A helical minibinder against a DUF3795 domain-containing protein

The site on this DUF3795 domain-containing protein sets a mixed chemical problem. Lysines 112, 115 and 116 give one side of it a strong positive charge, while Asp137, Glu151 and Glu153 supply negative charge elsewhere. Between them lie aromatic side chains, notably Phe90, Trp117 and Trp150, and loops whose backbone groups can take part in hydrogen bonds. A binder must satisfy all of these at once, and a side chain that suits one patch may be wrong a few residues away. No binder described here was ever made or tested; the structures and the effects on binding alike are computed predictions.

Target sequence: MRKHYTEELIAPCGMNCNICSGYLALKYKLKNTGIHIPYCKGCRPRDKQCAFLKKRCKRLQNKTVQFCYECPKYPCENLNHIDSRYRTFFQMSFLENLRDIKEYGMEKFLRKEEKKWGCPTCGGVLCCHNGLCFWCDRETLKTKRKLYRWENE

The starting binder was a 67-residue helical protein that met the target mainly through helix 4, with some help from helices 1 and 2.

Starting binder sequence: MSFEELLEKALSIAASMSDRERRRFARDFLSNPEALASYGFPPMDSDDRSRIFRNLRRAYQRRQARR

The two are predicted to dock like this:
């Protein structure tokens, strides 16, 4: 069975790094095509736990939780803040992801995410930050003014 | 109707819309699905509607890149 998304790429805050612009840019080596998006291996592989919350959370810094729903203060103010930003700009929710992982388990969550973010053209991935497939839509990426938005609104 | 058929229908309808109409049409998939019946869409679950929304916005970006 072929797996597209891995648990290692799911951050403690609920971010799915499999659909992140930095990870997808690295995966497809977009710099070789003239598209300049900073590469990222993912929050867990870089030992960052959660890029948005790291500096303000000792539990993430010390790795005493694997997911934020394990924290007695869950959902904390910092998590709610970044969740609100992602709901607003990217139609994506860290809190929904964390709920789904807790209730359905990681394997079912990953399979749902693959369907949810799948590219209908090639079976790859639509990036959460701009809604483009980094394989199919490379020409669009070359001319896109705001690489971290779904439209040039 | 399959998801693929629903998506093809949505993309076909959106192809002739102005930028403003297309944004409204896409948002209806998330916030006003009852309005979609006037275009001949059957009831759709929220997962399918969200996927169509994302792909409509993908298609808009491809259209903008060609201008």
């Amino acid at each position: 069975m072929r797996k597209h998304y891995t648990e290692e790429l799911i951050a403690p805050c609920g971010m799915n790094c499999n659909i992140c612009s930095g990870y997808l840019a690295l995966k497809y080596k977009l710099k070789n095509t003239g598209i300049h998006i900073p590469y990222c291996k993912g929050c867990r592989p870089r030992d960052k736990q959660c890029a948005f919350l790291k500096k303000r959370c000792k539990r993430l810094q010390n790795k005493t939780v694997q997911f934020c729903y394990e924290c007695p203060k869950y959902p904390c103010e910092n998590l709610n803040h970044i969740d609100s930003r992602y709901r607003t700009f990217f139609q994506m929710s860290f809190l929904e992801n964390l709920r789904d992982i807790k209730e359905y388990g990681m394997e079912k969550f990953l399979r749902k995410e693959e369907k949810k973010w799948g590219c209908p053209t090639c079976g790859g991935v639509l990036c959460c930050h701009n809604g483009l497939c980094f394989w199919c839509d490379r020409e669009t990426l070359k001319t896109k003014r705001k690489l971290y938005r779904w439209e040039n609104e | 109707m399959s998801f693929e058929e629903l998506l093809e229908k949505a993309l076909s309808i959106a192809a002739s819309m102005s930028d403003r109409e297309r944004r409204r049409f896409a948002r209806d998939f998330l916030s006003n699905p009852e309005a979609l019946a006037s275009y001949g869409f059957p009831p759709m679950d929220s997962d399918d509607r969200s996927r169509i929304f994302r792909n409509l916005r993908r298609a808009y970006q491809r259209r903008q890149a060609r201008r």

The first round carried one mutation, Gln61Asn, on helix 4. Gln61 hydrogen-bonded to the backbone of the target's Asn130 and Trp150 and to its Lys144, and lay against Leu132, Trp150 and Glu151. The binder bearing Gln61Asn was predicted to engage the target more tightly than the baseline did, and it became the new baseline. Asn61 kept the bond to the Asn130 backbone, added one to that of Tyr148, and rested on Leu147. Elsewhere, the binder's Arg23 formed a salt bridge with the target's Glu153. A shorter side chain that stayed polar probably suited this stretch of exposed backbone.

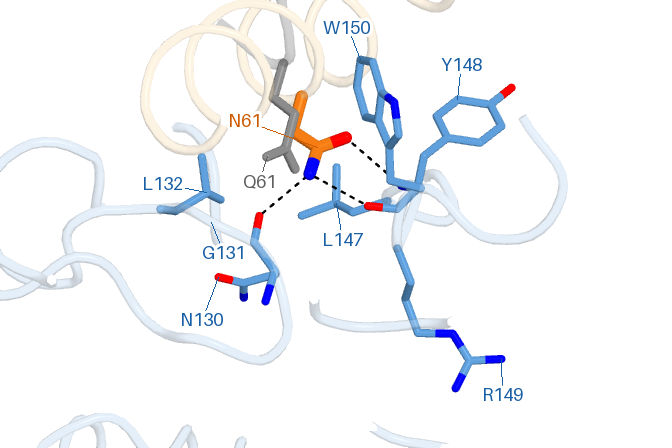
Close-up of Gln61Asn, with the old side chain in gray, the new one in orange and the target's Asn130, Gly131, Leu132, Leu147, Tyr148, Arg149 and Trp150 in blue. In every panel, a dashed line is a polar contact in that particular model; the discussion ignores those that don't recur across predictions.

The second round tried Ser50Asp, also on helix 4, where Ser50 had no steady contact with the target. With Ser50Asp made, binding would probably be improved, according to the prediction, and the mutation was carried forward. Asp50 made only light contact with the target's Lys116, while the binder's Arg54 shifted its hydrogen bond from the backbone of Lys116 to that of Gln91. The likely benefit was a negative charge placed near a lysine.

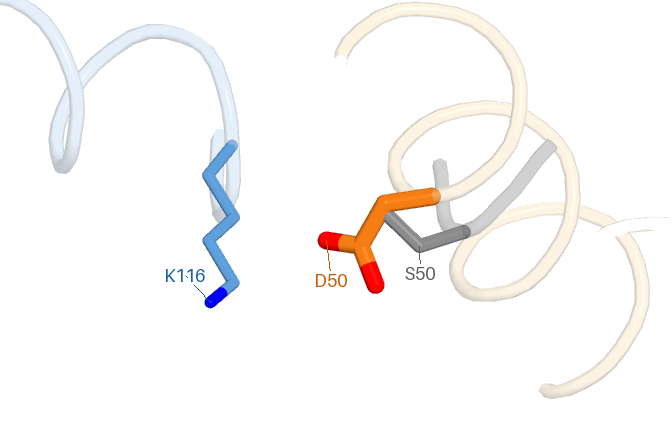
Close-up of Ser50Asp beside the target's Lys116.

The third round combined Leu7Arg, Asp47Asn, Arg62Met and Arg67Gln. In the baseline, Leu7 on helix 1 rested on the target's Pro120, Asp47 paired with Lys112, Arg62 paired with Asp137, and Arg67 near the binder's end lay against Arg145. What this variant was predicted to do to binding, relative to the baseline, was reduce it greatly, and the baseline stood. The model could no longer place the binder reliably, so no new contacts can be described. Putting a charge in place of nonpolar Leu7 may have contributed, but the four effects cannot be separated.

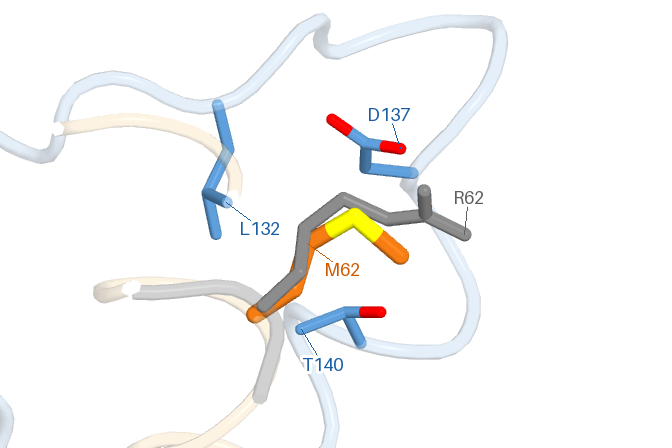
Close-up of Arg62Met, laid onto the earlier design's pose, with the target's Leu132, Asp137 and Thr140.

The fourth round tested Arg57Gln alone. Arg57, on helix 4, hydrogen-bonded to the backbone of the target's Phe90, Cys127 and Cys128 and to the side chain of Gln91, and it packed against Trp150. The prediction flagged Arg57Gln for a possible affinity loss, and a large one; the mutation was dropped. Gln57 still met Trp150 and also touched Gly131, but it made none of the arginine's hydrogen bonds. Their loss is the probable reason, since glutamine is shorter and uncharged.

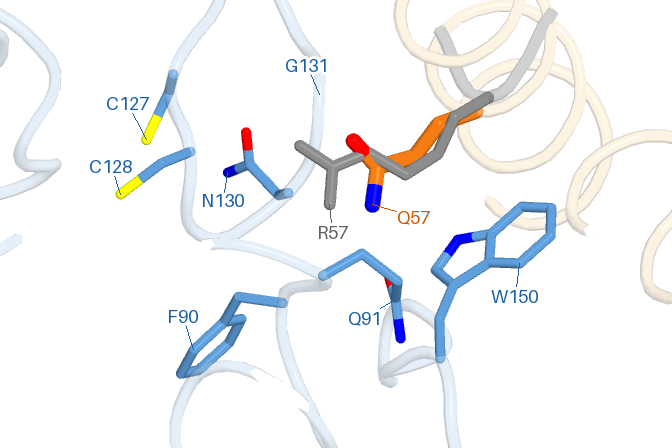
Close-up of Arg57Gln with the target's Phe90, Gln91, Cys127, Cys128, Asn130, Gly131 and Trp150.

The fifth round brought together Leu7Tyr, Arg51Asp, Phe53Tyr and Arg54Glu. Leu7 touched the target's Pro120, and Phe53 packed on Gln91 and Trp150. Arg51 hydrogen-bonded to the Lys115 backbone and lay along Lys115 and Lys116; Arg54 bonded to the Gln91 backbone and packed on Lys116 and Trp117, its charge close to that of Lys116. The binder bearing all four was predicted to engage the target far less tightly than the baseline did, and it was set aside. Its placement was again unreliable. Charge alone does not explain this, because acids near lysines might have been expected to help; losing Arg51's bond is one candidate among several.

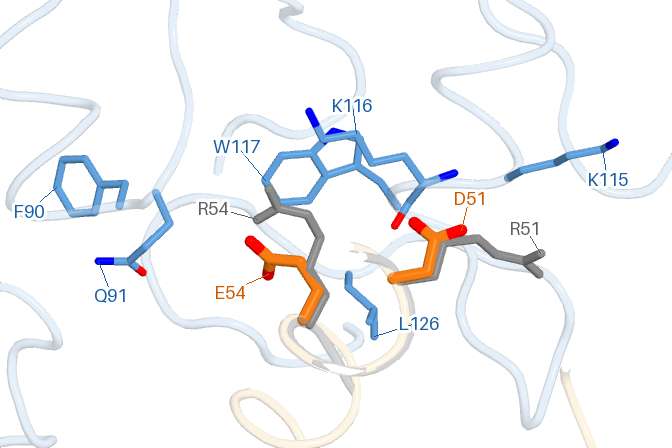
Close-up of Arg51Asp and Arg54Glu, laid onto the earlier design's pose, with the target's Phe90, Gln91, Lys115, Lys116, Trp117 and Leu126.

The sixth round changed position 51 by itself, as Arg51Tyr, removing the same contacts with Lys115 and Lys116. With this mutation, binding would probably be badly compromised, the prediction indicated, and Arg51 was kept. No dependable pose emerged. The loss of the arginine's hydrogen bond to the Lys115 backbone probably mattered, even though the residue sits among like charges.

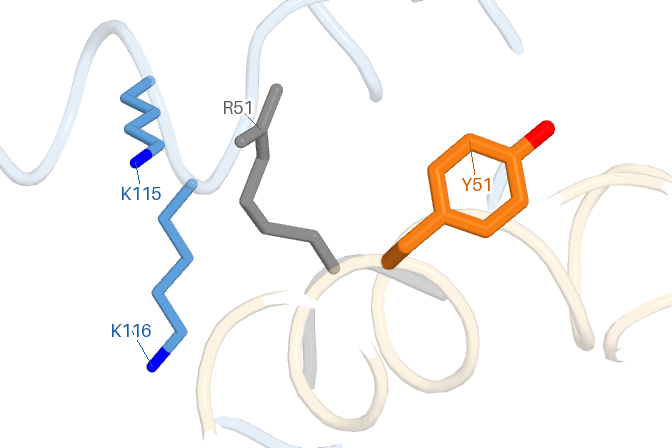
Close-up of Arg51Tyr with the target's Lys115 and Lys116.

The seventh round joined Leu30Ala, Asp47Phe, Phe53Trp and Arg54Ile. Leu30, on helix 2, only grazed the target's Gln91; Asp47 paired with Lys112; Phe53 and Arg54 held the contacts already described. What this variant was predicted to do to binding, relative to the baseline, was improve it, and all four mutations were carried forward. Ala30 rested on Gln91, Phe47 covered Lys112, Lys115 and Lys116, Trp53 reached Phe90 as well as Gln91 and Trp150, and Ile54 packed on Lys116, Trp117 and Leu126. Removing Arg54's charge from beside Lys116 may have helped, together with the larger aromatic surface, but no single mutation can be credited.

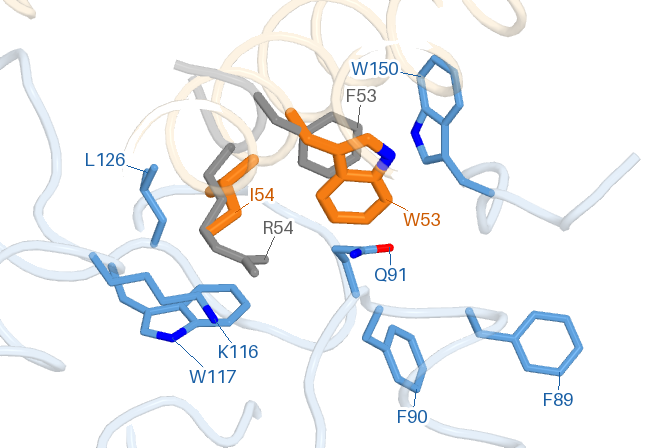
Close-up of Phe53Trp and Arg54Ile with the target's Phe89, Phe90, Gln91, Lys116, Trp117, Leu126 and Trp150.

The eighth round altered four residues of helix 4: Phe47Ile, Asp50Ala, Arg58Glu and Arg62His. Phe47 packed on the three lysines, and Asp50 now formed a salt bridge with Lys116 and a hydrogen bond with Gln91. Arg58 paired with Asp137, bonded to Thr121 and packed on Leu126, Gly131 and Leu132; Arg62 also paired with Asp137. The prediction flagged the combination for a possible affinity loss, again a large one, and the baseline was unchanged. The binder's position became uncertain. Arg58Glu set a negative charge facing Asp137, a plausible contributor, though the mutations were not separated.

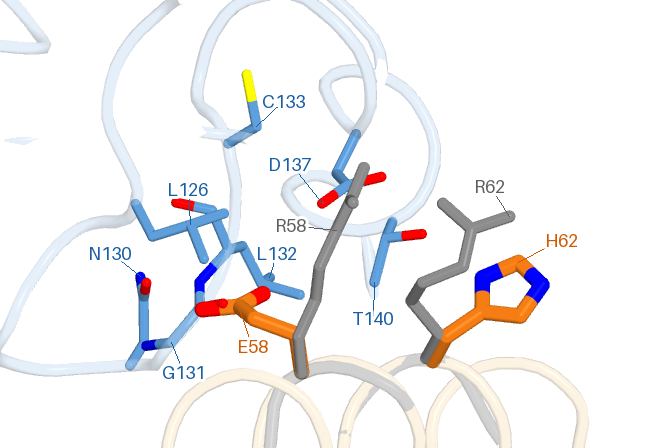
Close-up of Arg58Glu and Arg62His, laid onto the earlier design's pose, with the target's Leu126, Asn130, Gly131, Leu132, Cys133, Asp137 and Thr140.

The ninth round combined Lys9Leu, Ser46Lys, Asn55Ala and Arg57Lys. Lys9 and Ser46 had no steady contact, Asn55 rested on the target's Pro120, and Arg57 bonded to the backbone of Cys127 and Cys128 and packed on Trp150. The binder bearing these mutations was predicted to engage the target less tightly than the baseline did, and none was kept. Lys46 paired with Glu96 but also came near Lys116; Ala55 touched nothing. Lys57 bonded to Gln91 and to the backbone of Phe89 and Cys128, yet left Trp150, as did the binder's Arg23 and Ala26. That loosened packing around Trp150 may explain the result.

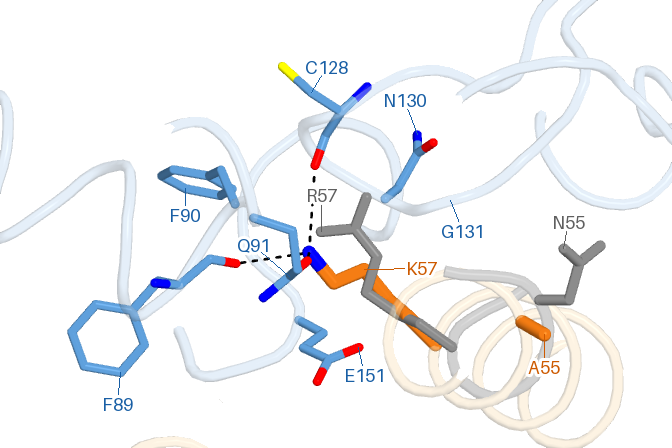
Close-up of Asn55Ala and Arg57Lys with the target's Phe89, Phe90, Gln91, Cys128, Asn130, Gly131 and Glu151.

The tenth round made Asn55Met alone, replacing the residue that rested on Pro120. With it, binding would probably be compromised, by the prediction, and Asn55 stayed. Met55 kept Pro120 and added Leu126, and the binder's Arg51 gained hydrogen bonds to the backbone of Lys116 and Gly118. These contacts do not explain the loss.

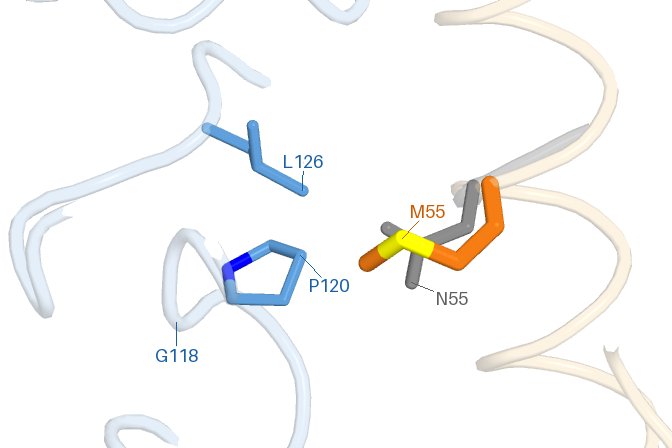
Close-up of Asn55Met with the target's Gly118, Pro120 and Leu126.

The eleventh round comprised Arg20Ala, Arg23Gln, Ala30Leu and Asn55Ala. Arg20 had no steady contact; Arg23, on helix 2, packed on the target's Tyr148 and Trp150; Ala30 touched Gln91 and Asn55 touched Pro120. What this variant was predicted to do to binding, relative to the baseline, was reduce it, and the baseline held. Leu30 kept Gln91, but Gln23 and Ala55 made no steady contact. The lost packing probably contributed, in shares that cannot be assigned.

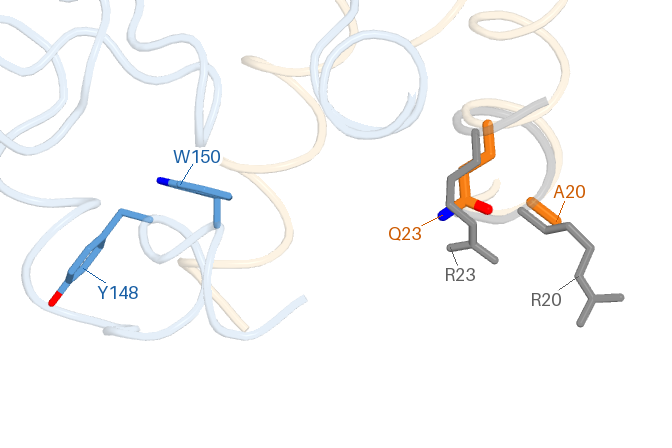
Close-up of Arg20Ala and Arg23Gln with the target's Tyr148 and Trp150.

The twelfth round was Arg58Tyr, replacing the arginine that paired with Asp137 and bonded to Thr121. The prediction flagged it for a possible affinity loss, and Arg58 was retained. Tyr58 preserved the bond to Thr121 and the packing on Leu126, and added Pro120, but an uncharged side chain could not keep the salt bridge. That is the likeliest reason.

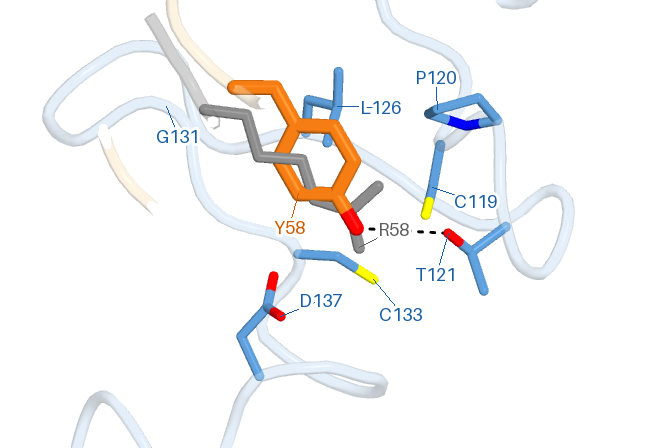
Close-up of Arg58Tyr with the target's Cys119, Pro120, Thr121, Leu126, Gly131, Cys133 and Asp137.

The thirteenth round joined Phe47Leu, Ile54Leu, Arg57Trp and Ala65Val. Phe47, Ile54 and Arg57 had their baseline contacts, and Ala65, late in helix 4, lay against the target's Thr140 and Thr143. The binder bearing these mutations was predicted to engage the target less tightly than the baseline did, and it was not adopted. Leu47 still covered the lysines, Leu54 lost Lys116, and Val65 lost both threonines. Trp57 packed broadly, from Phe90 to Gly131, and bonded to the Tyr148 backbone, but not to that of Cys127 or Cys128. Those missing bonds may have outweighed the added surface.

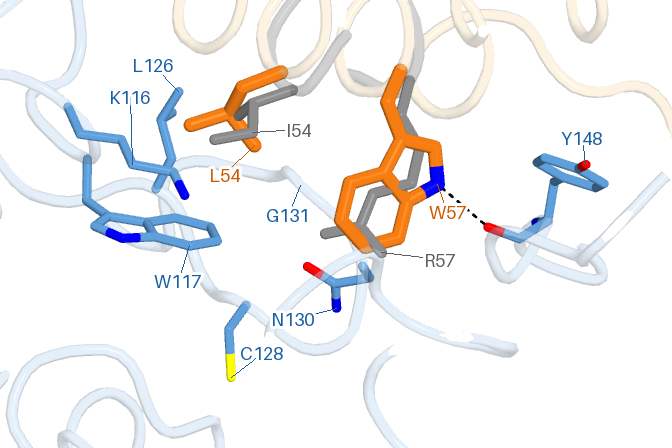
Close-up of Ile54Leu and Arg57Trp with the target's Lys116, Trp117, Leu126, Cys128, Asn130, Gly131 and Tyr148.

The fourteenth round tested Leu7Glu alone, where Leu7 made only slight contact with Pro120. With this mutation, binding would probably be severely compromised, according to the prediction, and Leu7 remained. Glu7 touched nothing on the target, while the binder's Trp53 lost Phe90 and its Asn55 lost Pro120. A charge in place of a nonpolar side chain is the likely cause, but so small a lost contact does not account for so large an effect.

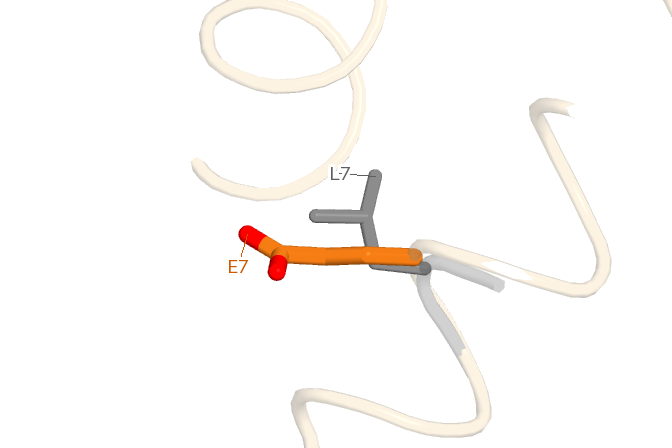
Close-up of Leu7Glu, with the old binder laid onto the new pose and no target residue close enough to be drawn.

The fifteenth round returned to position 61 with Asn61His. Asn61 bonded to the Asn130 backbone and packed on Leu147. What this variant was predicted to do to binding, relative to the baseline, was essentially nothing, so the baseline was left as it was. His61 kept both contacts, bonded also to the Leu147 backbone, and touched Asn130 and Tyr148. Another polar side chain apparently served equally well.

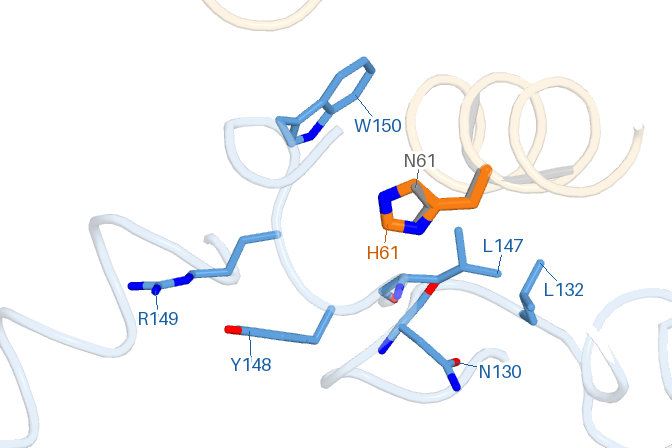
Close-up of Asn61His with the target's Asn130, Leu132, Leu147, Tyr148, Arg149 and Trp150.

The sixteenth round was Arg62His, replacing a residue that packed on and paired with Asp137. The prediction flagged it as a possible no-op for affinity, and Arg62 stayed. His62 hydrogen-bonded to Asp137 and Thr140 and packed on both, which probably made up for the lost salt bridge.

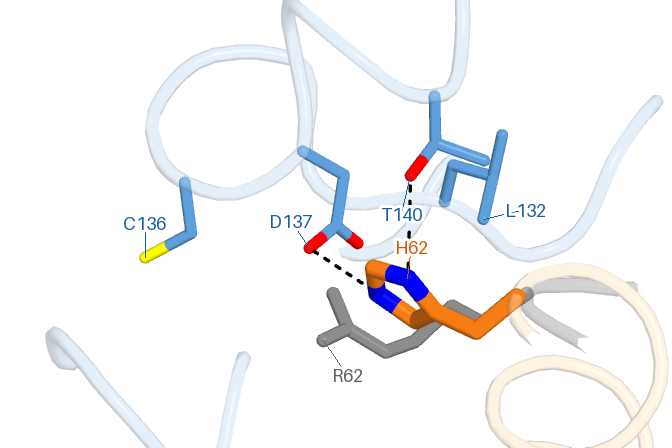
Close-up of Arg62His with the target's Leu132, Cys136, Asp137 and Thr140.

The best design was therefore the baseline set in the seventh round, carrying Leu30Ala, Asp47Phe, Ser50Asp, Phe53Trp, Arg54Ile and Gln61Asn. It was predicted to bind far more tightly than the starting binder.

Final binder sequence: MSFEELLEKALSIAASMSDRERRRFARDFASNPEALASYGFPPMDSFDRDRIWINLRRAYNRRQARR

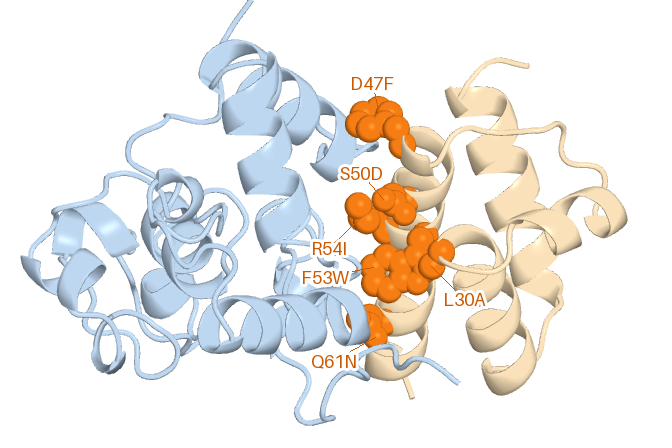
The whole final complex, with the target in pale blue, the binder in pale orange and the side chains that differ from the start shown as orange spheres.

What this target wants, so far as the predictions favor anything, is a helix 4 that changes character along its length. Near the lysines, they favor an acid at 50 and, as a group, aromatic residues at 47 and 53 with a nonpolar one at 54. Arg51 is the exception there: it should stay, since tyrosine alone was predicted to be very costly. Arg57 should stay for its hydrogen bonds to loop backbone; glutamine alone was predicted to fail badly, and lysine and tryptophan appeared only in weaker combinations. Position 58 favors a positive charge facing Asp137, whereas 62 accepts arginine or histidine. Position 61 favors a compact polar side chain, either asparagine or histidine. Asn55 is best left alone, though the contacts do not show why. On helix 2, Arg23 and Ala30 are reasonable to keep, on evidence from combinations only. On helix 1, Leu7 should remain nonpolar. The changes to avoid are an acid at 7, the loss of arginine at 51 or 57, and, more tentatively, an acid facing Asp137.